The target was the flagellar protein FliT from Pseudidiomarina.

Target sequence: MSYQALLEHSNKMLDSVRNGDWDTLIETEVEYVREVERLSYAESGVELSDEQKLQKMTLLHTIMDQDREIRERLIERRAKLEETLLSMQKKQQLEHSYRN

Starting nanobody (VHH), numbered sequentially along the chain: QVQLVESGGGLVQAGGSLRLSCAASGRTVSDYNMGWFRQAQGKEREFVATIAGSDGFTYYTNSVKGRFTISRDDATNTVYLQMNSLKPEDTAIYYCAANGKGKWLFVFRADYMDYWGQGTQVTVSS

Co-folded model of the target and the binder:
Amino acid sequence: MSYQALLEHSNKMLDSVRNGDWDTLIETEVEYVREVERLSYAESGVELSDEQKLQKMTLLHTIMDQDREIRERLIERRAKLEETLLSMQKKQQLEHSYRN
Amino acid sequence: QVQLVESGGGLVQAGGSLRLSCAASGRTVSDYNMGWFRQAQGKEREFVATIAGSDGFTYYTNSVKGRFTISRDDATNTVYLQMNSLKPEDTAIYYCAANGKGKWLFVFRADYMDYWGQGTQVTVSS
Repeated sequence: MSYQALLEHSNKMLDSVRNGDWDTLIETEVEYVREVERLSYAESGVELSDEQKLQKMTLLHTIMDQDREIRERLIERRAKLEETLLSMQKKQQLEHSYRN
Repeated sequence: QVQLVESGGGLVQAGGSLRLSCAASGRTVSDYNMGWFRQAQGKEREFVATIAGSDGFTYYTNSVKGRFTISRDDATNTVYLQMNSLKPEDTAIYYCAANGKGKWLFVFRADYMDYWGQGTQVTVSS
């Protein structure tokens, strides 16, 4: 089991969103979720050492910072797509109105 | 099934304090990862703070670290968010949320929360 593997997936998701590689982001998130679930079950009923607790806290802070940037970029992408779709709909409506 | 009810929101001057409460019914709060999210007008719901796992780890988004404190009281089955040094940018609807223990690494992600309260409005005037 490896907290480093979670960080590696999170790093890949961040790189993907920074480069606009949405397909890689989606694929990597699927594996990330599976790894989190696997780690969570492995920790069930196990007492963590002080060192393991510190590693977990450090990891969560890093992942949380990365998730914030990923979410910001996804919000920007969705807003841009919505703007484009609305522009296309207005253009169609104007063309229909003028031709009638 | 767990039901979450927030309270304690209101209007406060900048620099002031509020304490939000999230009363849980149906199940014990220690059986869940509990958190607070907020949504400002026109923005996405964002993570604020969590108290997670059987060991009760707490985590805060950077903008509230040092100002907000999350806690839980098993005797009253309630989670609290103490908000100090409030700023106008803290104005939002604040939501209590919960997910199962196995999802502790997802407590900062709204899309992985299983249960939500109705929200309580916090307004910070300048």

All structures and outcomes described here came from computational prediction, and none was measured in an experiment.

The first round made the substitution S54F in the binder's CDR2, where Ser54 had no stable contact with the target. The prediction was essentially unchanged, and the starting design remained the current lead. Phe54 rested against the target's Lys56, a contact that apparently added little in this setting.

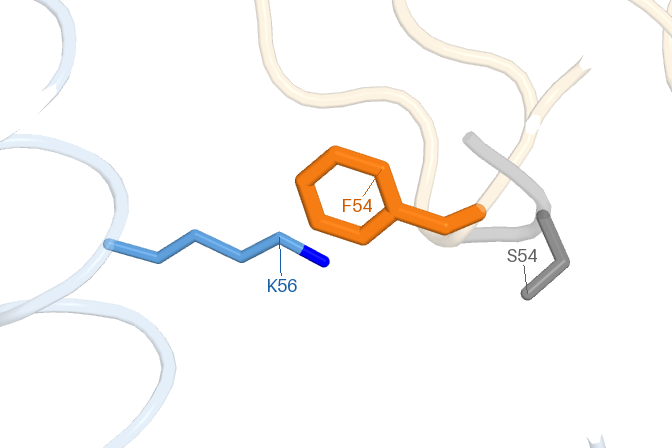
S54F near target Lys56, with the old side chain in gray, the new one in orange and target residues in blue. These views use one predicted model apiece and draw its polar contacts as dashes; some don't hold up in repeat predictions, and the text doesn't count them.

Round 2 tested F57L+Y59Q in CDR2, where Phe57 had lain against the target's Met57 and Tyr59 against its His61. The pair came out level with the current lead and was not kept. Leu57 touched target Lys53 and Met57, while Gln59 hydrogen-bonded to the Met57 backbone and contacted Leu60, His61 and Met64. The binder's Leu105 also reached target Leu59. These additions may only have compensated for the loss of two aromatic rings.

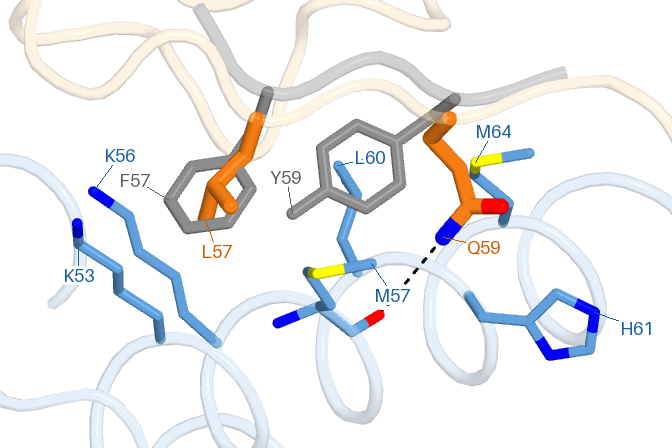
F57L+Y59Q with target Lys53, Met57, Leu60, His61 and Met64.

Round 3 introduced W104Y in CDR3, replacing a tryptophan that packed against target Tyr3 and Lys56 and hydrogen-bonded to Glu43. Predicted binding was about the same, so Trp104 stayed. Tyr104 formed hydrogen bonds to target Tyr3 and Glu43 and touched Ser40, and the binder's Phe57 and Thr58 gained contacts with target His61. Polar interactions seemed able to stand in for the larger ring here.

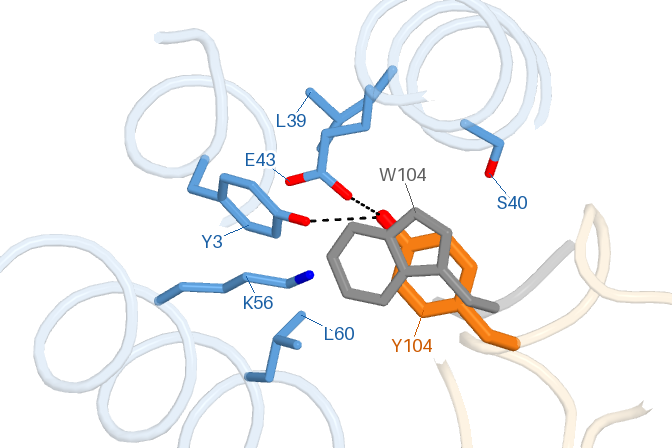
W104Y with target Tyr3, Ser40, Glu43 and Lys56.

In round 4, Y59I replaced the CDR2 tyrosine that leaned on target His61. The variant was predicted to bind better and became the current lead. Ile59 kept the His61 contact and added target Leu60 and Met64. Glutamine had reached the same residues without a net gain, albeit alongside F57L, which suggested that this largely nonpolar patch preferred a hydrocarbon side chain.

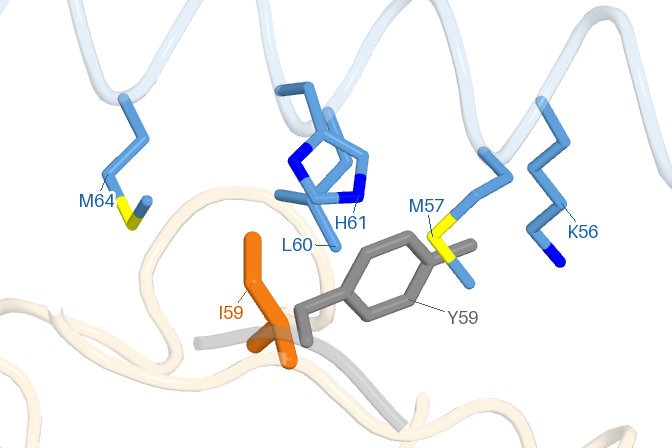
Y59I with target Leu60, His61 and Met64.

Round 5 combined F108I+R109N in CDR3. Phe108 had covered target Leu60, Ile63, Met64 and Asp67, and Arg109 had formed salt bridges with target Glu29 and Asp67 while lying near the like-charged Arg71. The design came out far behind in the prediction and was discarded. It could not be placed reliably on the target, so the loss of the ring could not be separated from that of the charge.

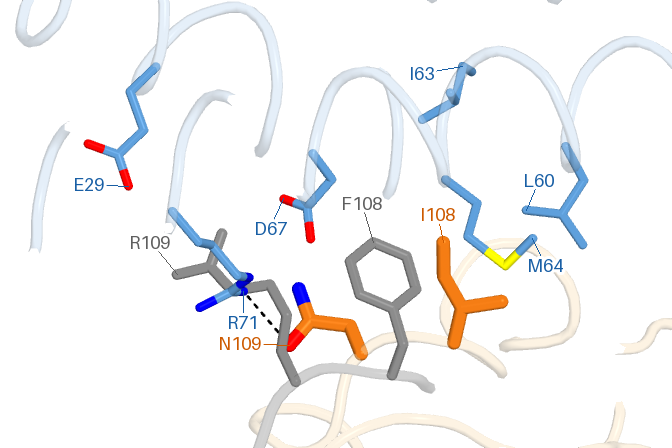
F108I+R109N with target Glu29, Ile63, Met64, Asp67 and Arg71.

Round 6 tried F106Y+R109A, altering the same salt-bridging arginine and a CDR3 phenylalanine that sat on target Tyr32, Val33 and Val36. This variant was predicted to bind worse and was set aside. No dependable binding geometry emerged. Either a hydroxyl on a hydrophobic patch or the missing salt bridges could have been responsible.

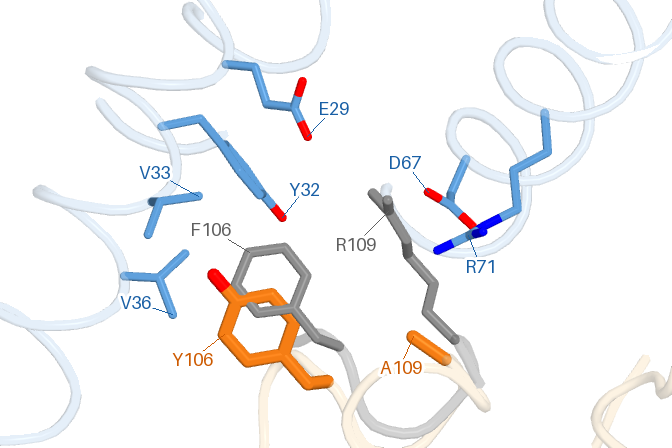
F106Y+R109A with target Glu29, Tyr32, Val33, Val36 and Asp67.

In round 7, S54Q lengthened the CDR2 serine, which still lacked a consistent partner. The prediction hardly moved, and the current lead was retained. Gln54 only grazed target Val46, while the binder's Trp104 picked up target Leu60. A flexible polar side chain at this edge probably buried too little surface to matter.

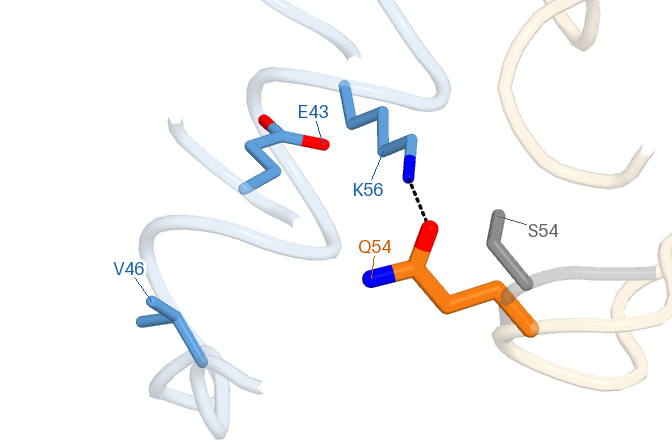
S54Q with target Glu43, Val46 and Lys56.

Round 8 made K101H+W104L in CDR3. Lys101 had no lasting target contact, whereas Trp104 in the current lead hydrogen-bonded to target Ser40 and lay against Lys56. The pair came out behind in the prediction and was dropped. Its placement was uncertain. Loss of the tryptophan's broad ring was a plausible cause, although neither substitution was tested alone.

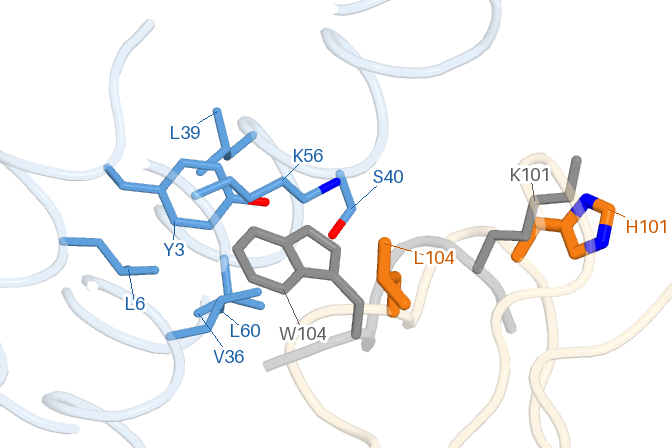
K101H+W104L with target Tyr3, Ser40, Lys56 and Leu60.

Round 9 examined R109Y, exchanging the arginine that paired with target Glu29 and Asp67. The design was predicted to bind worse, and Arg109 was kept. The complex was too uncertain to yield new contacts, but a neutral ring cannot form salt bridges. Attraction to the two carboxylates presumably outweighed any repulsion from target Arg71.

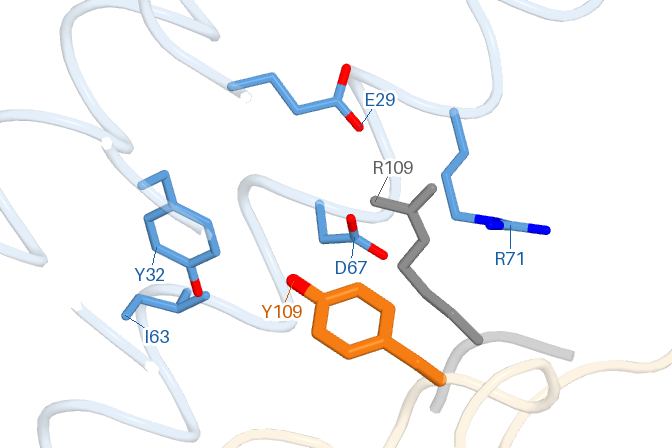
R109Y with target Glu29, Asp67 and Arg71.

Round 10 applied F108I alone to the ring that spanned target Leu60, Ile63, Met64 and Asp67. It fell far behind in the prediction and was rejected. Again there was no trustworthy arrangement to inspect. Hydrophobicity alone appeared insufficient at this position, perhaps because a β-branched side chain could not lie along the helix as a flat ring did.

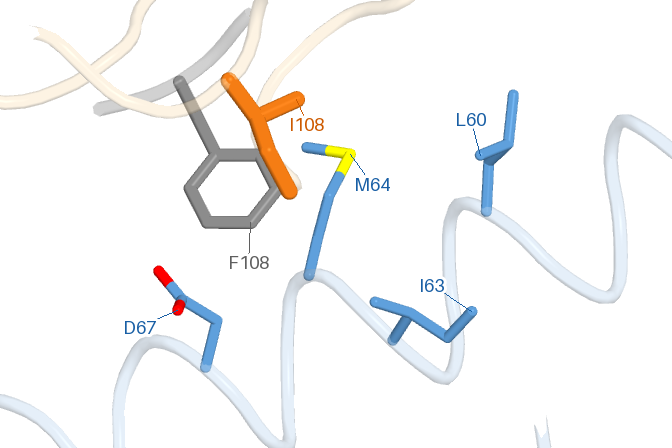
F108I with target Leu60, Ile63, Met64 and Asp67.

Round 11 tested L105V+F108H in CDR3. Leu105 had contacted target Tyr32, Val36, Leu60 and Ile63, and Phe108 target Leu60, Ile63, Met64 and Asp67. The design was predicted to bind far better, and both substitutions entered the current lead. Val105 retained Tyr32, Val36 and Ile63, while His108 stayed against Met64 and Asp67 and added a hydrogen bond to the latter. Elsewhere, the binder's Trp104 reached target Leu6, its Gly102 lost a backbone hydrogen bond to target Ser40, and its Arg109 no longer lay close to target Arg71. Smaller side chains may have let the loop settle more closely, with histidine offering the aspartate a polar partner, but the gain could not be assigned to either substitution alone.

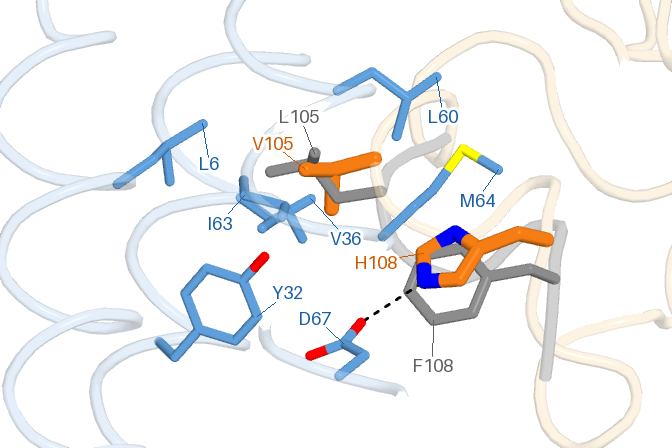
L105V+F108H with target Tyr32, Val36, Ile63, Met64 and Asp67.

In round 12, R109G removed the side chain that now formed a salt bridge with target Asp67. The variant came out far behind in the prediction and was not adopted. Gly109 made no persistent contact, and the binder's Phe57 lost target Met57. As with the earlier replacements of Arg109, the missing positive charge was a likely cause, possibly compounded by glycine's flexibility.

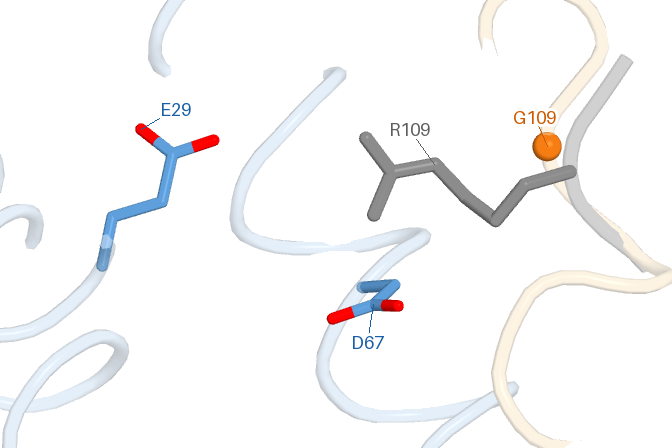
R109G with target Glu29 and Asp67.

Round 13 repeated S54F, in a current lead where Ser54 just brushed target Lys56. This time the design was predicted to bind better, and Phe54 was carried forward. The ring packed against target Leu48 as well as Lys56, and the binder's Val107 gained target Leu60. In exchange, binder Asp55 lost its salt bridge to target Lys56, and binder Phe57 lost target Lys56 and Leu60. The hydrophobic contact with Leu48, absent in the first round, may explain why the same substitution now helped.

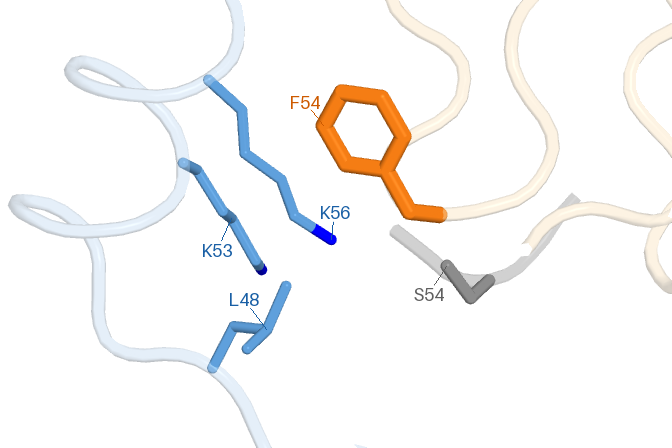
S54F with target Leu48, Lys53 and Lys56.

Round 14 introduced A52L+W104Y. Ala52 in CDR2 had no regular target contact, while Trp104 by now lay among target Tyr3, Leu6, Lys56, Leu59 and Leu60. The pair was predicted to bind far worse and was discarded. Without a reliable model of the complex, crowding by the leucine could not be distinguished from loss of the tryptophan's packing.

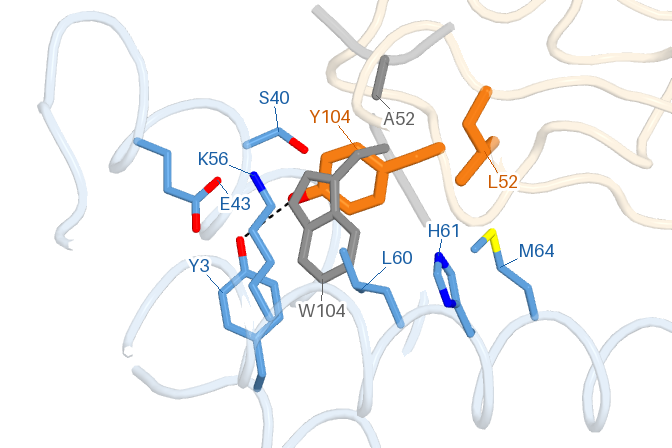
A52L+W104Y with target Tyr3, Lys56, Leu60 and His61.

Round 15 made W104Y by itself, at the same site between target Tyr3, Leu6, Lys56, Leu59 and Leu60. It too came out far behind in the prediction, and Trp104 remained. Tyr104 hydrogen-bonded to Lys56 and packed only against Lys56 and Leu60. The binder shifted, regaining the bond from its Gly102 to target Ser40, but its Glu44, Phe54 and Asp55 lost contact with target Arg71, Lys56 and Lys53, respectively. Tyrosine had been tolerated in round 3, but the tryptophan had since acquired more hydrophobic surroundings, which a smaller, more polar ring probably filled poorly.

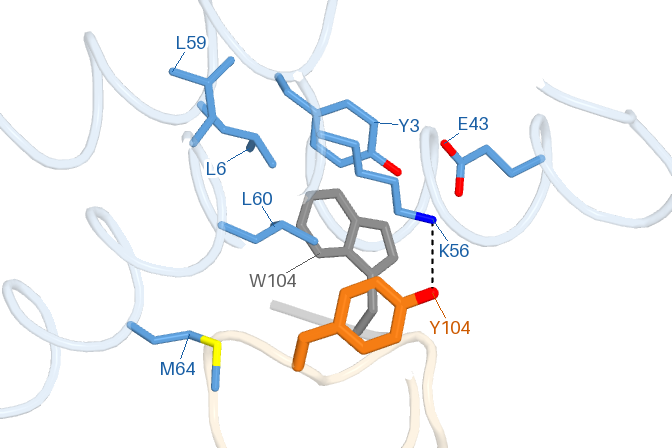
W104Y with target Tyr3, Leu6, Lys56, Leu59 and Leu60.

In round 16, F106Y added a hydroxyl to the ring resting on target Tyr32, Val33 and Val36. The variant was predicted to bind worse and was not kept. Tyr106 held Tyr32 and Val36 but lost Val33, as did the binder's Tyr112, and the salt bridge from Arg109 to target Glu29 disappeared. The hydroxyl seemed to suit this nonpolar patch poorly and to unsettle its neighbours.

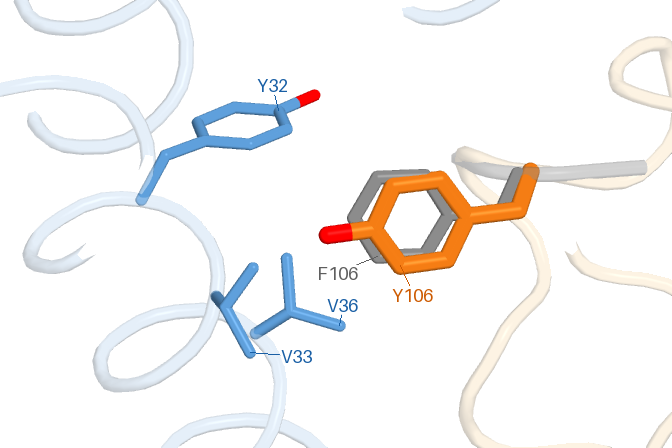
F106Y with target Tyr32, Val33 and Val36.

Round 17 tried H108K, replacing the histidine that touched target Met64 and hydrogen-bonded to Asp67. The design finished far behind in the prediction and was rejected. No well-defined complex was obtained. Although lysine could in principle pair with aspartate, the result suggested, as isoleucine had, that a flat ring mattered here.

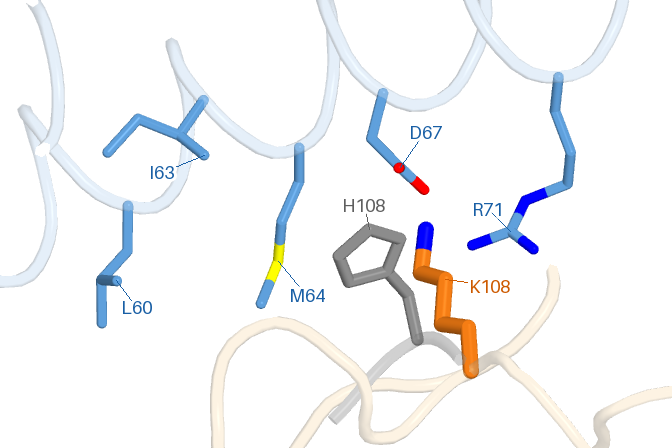
H108K with target Met64, Asp67 and Arg71.

Round 18 tested H108N at that same contact with target Met64 and Asp67. It was predicted to bind worse, so His108 stayed. Asn108 preserved the hydrogen bond to Asp67 and the contact with Met64, but no longer packed against Asp67. Its small planar amide apparently reproduced part of the histidine's role, consistent with a milder penalty than lysine incurred.

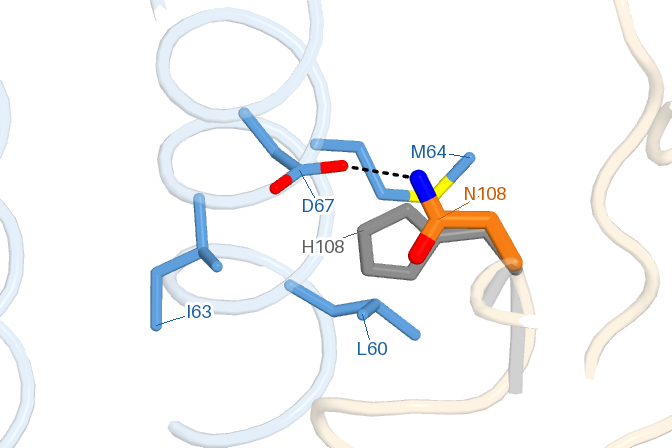
H108N with target Ile63, Met64 and Asp67.

The best design overall carried S54F+Y59I+L105V+F108H. It was predicted to bind far better than the starting nanobody, and its interface was modelled with confidence.

Final sequence: QVQLVESGGGLVQAGGSLRLSCAASGRTVSDYNMGWFRQAQGKEREFVATIAGFDGFTIYTNSVKGRFTISRDDATNTVYLQMNSLKPEDTAIYYCAANGKGKWVFVHRADYMDYWGQGTQVTVSS

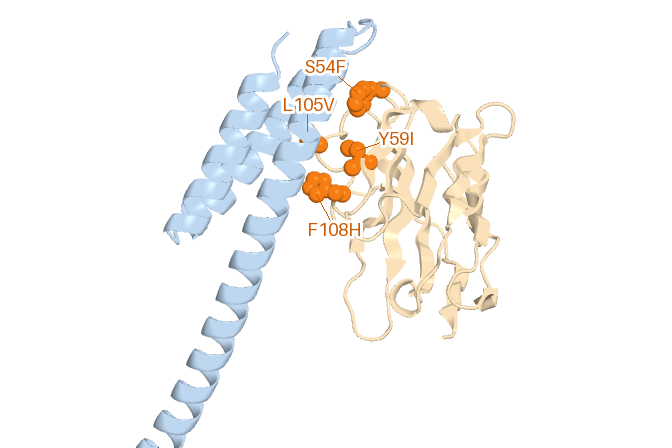
The final complex, with the target in pale blue, the binder in pale orange and the side chains changed by S54F+Y59I+L105V+F108H as orange spheres.

Taken together, the predictions favored a binder that laid a largely hydrophobic CDR3 across the FliT helices and supplied polar partners for their acidic residues. In that loop, they favored tryptophan at 104 against target Tyr3, Leu6, Leu59 and Leu60, and phenylalanine at 106 against target Tyr32, Val33 and Val36. They also favored a compact valine at 105 together with a hydrogen-bonding ring at 108 beside target Met64 and Asp67, and arginine at 109 to bridge target Glu29 and Asp67. CDR2 contributed best with an aliphatic side chain at 59 on target Leu60 and Met64 and, once the other substitutions were present, an aromatic one at 54 reaching target Leu48. The changes to avoid were removing the charge at 109, placing a side chain without a ring at 108, adding a hydroxyl at 106, and shrinking Trp104 once it occupied its hydrophobic site.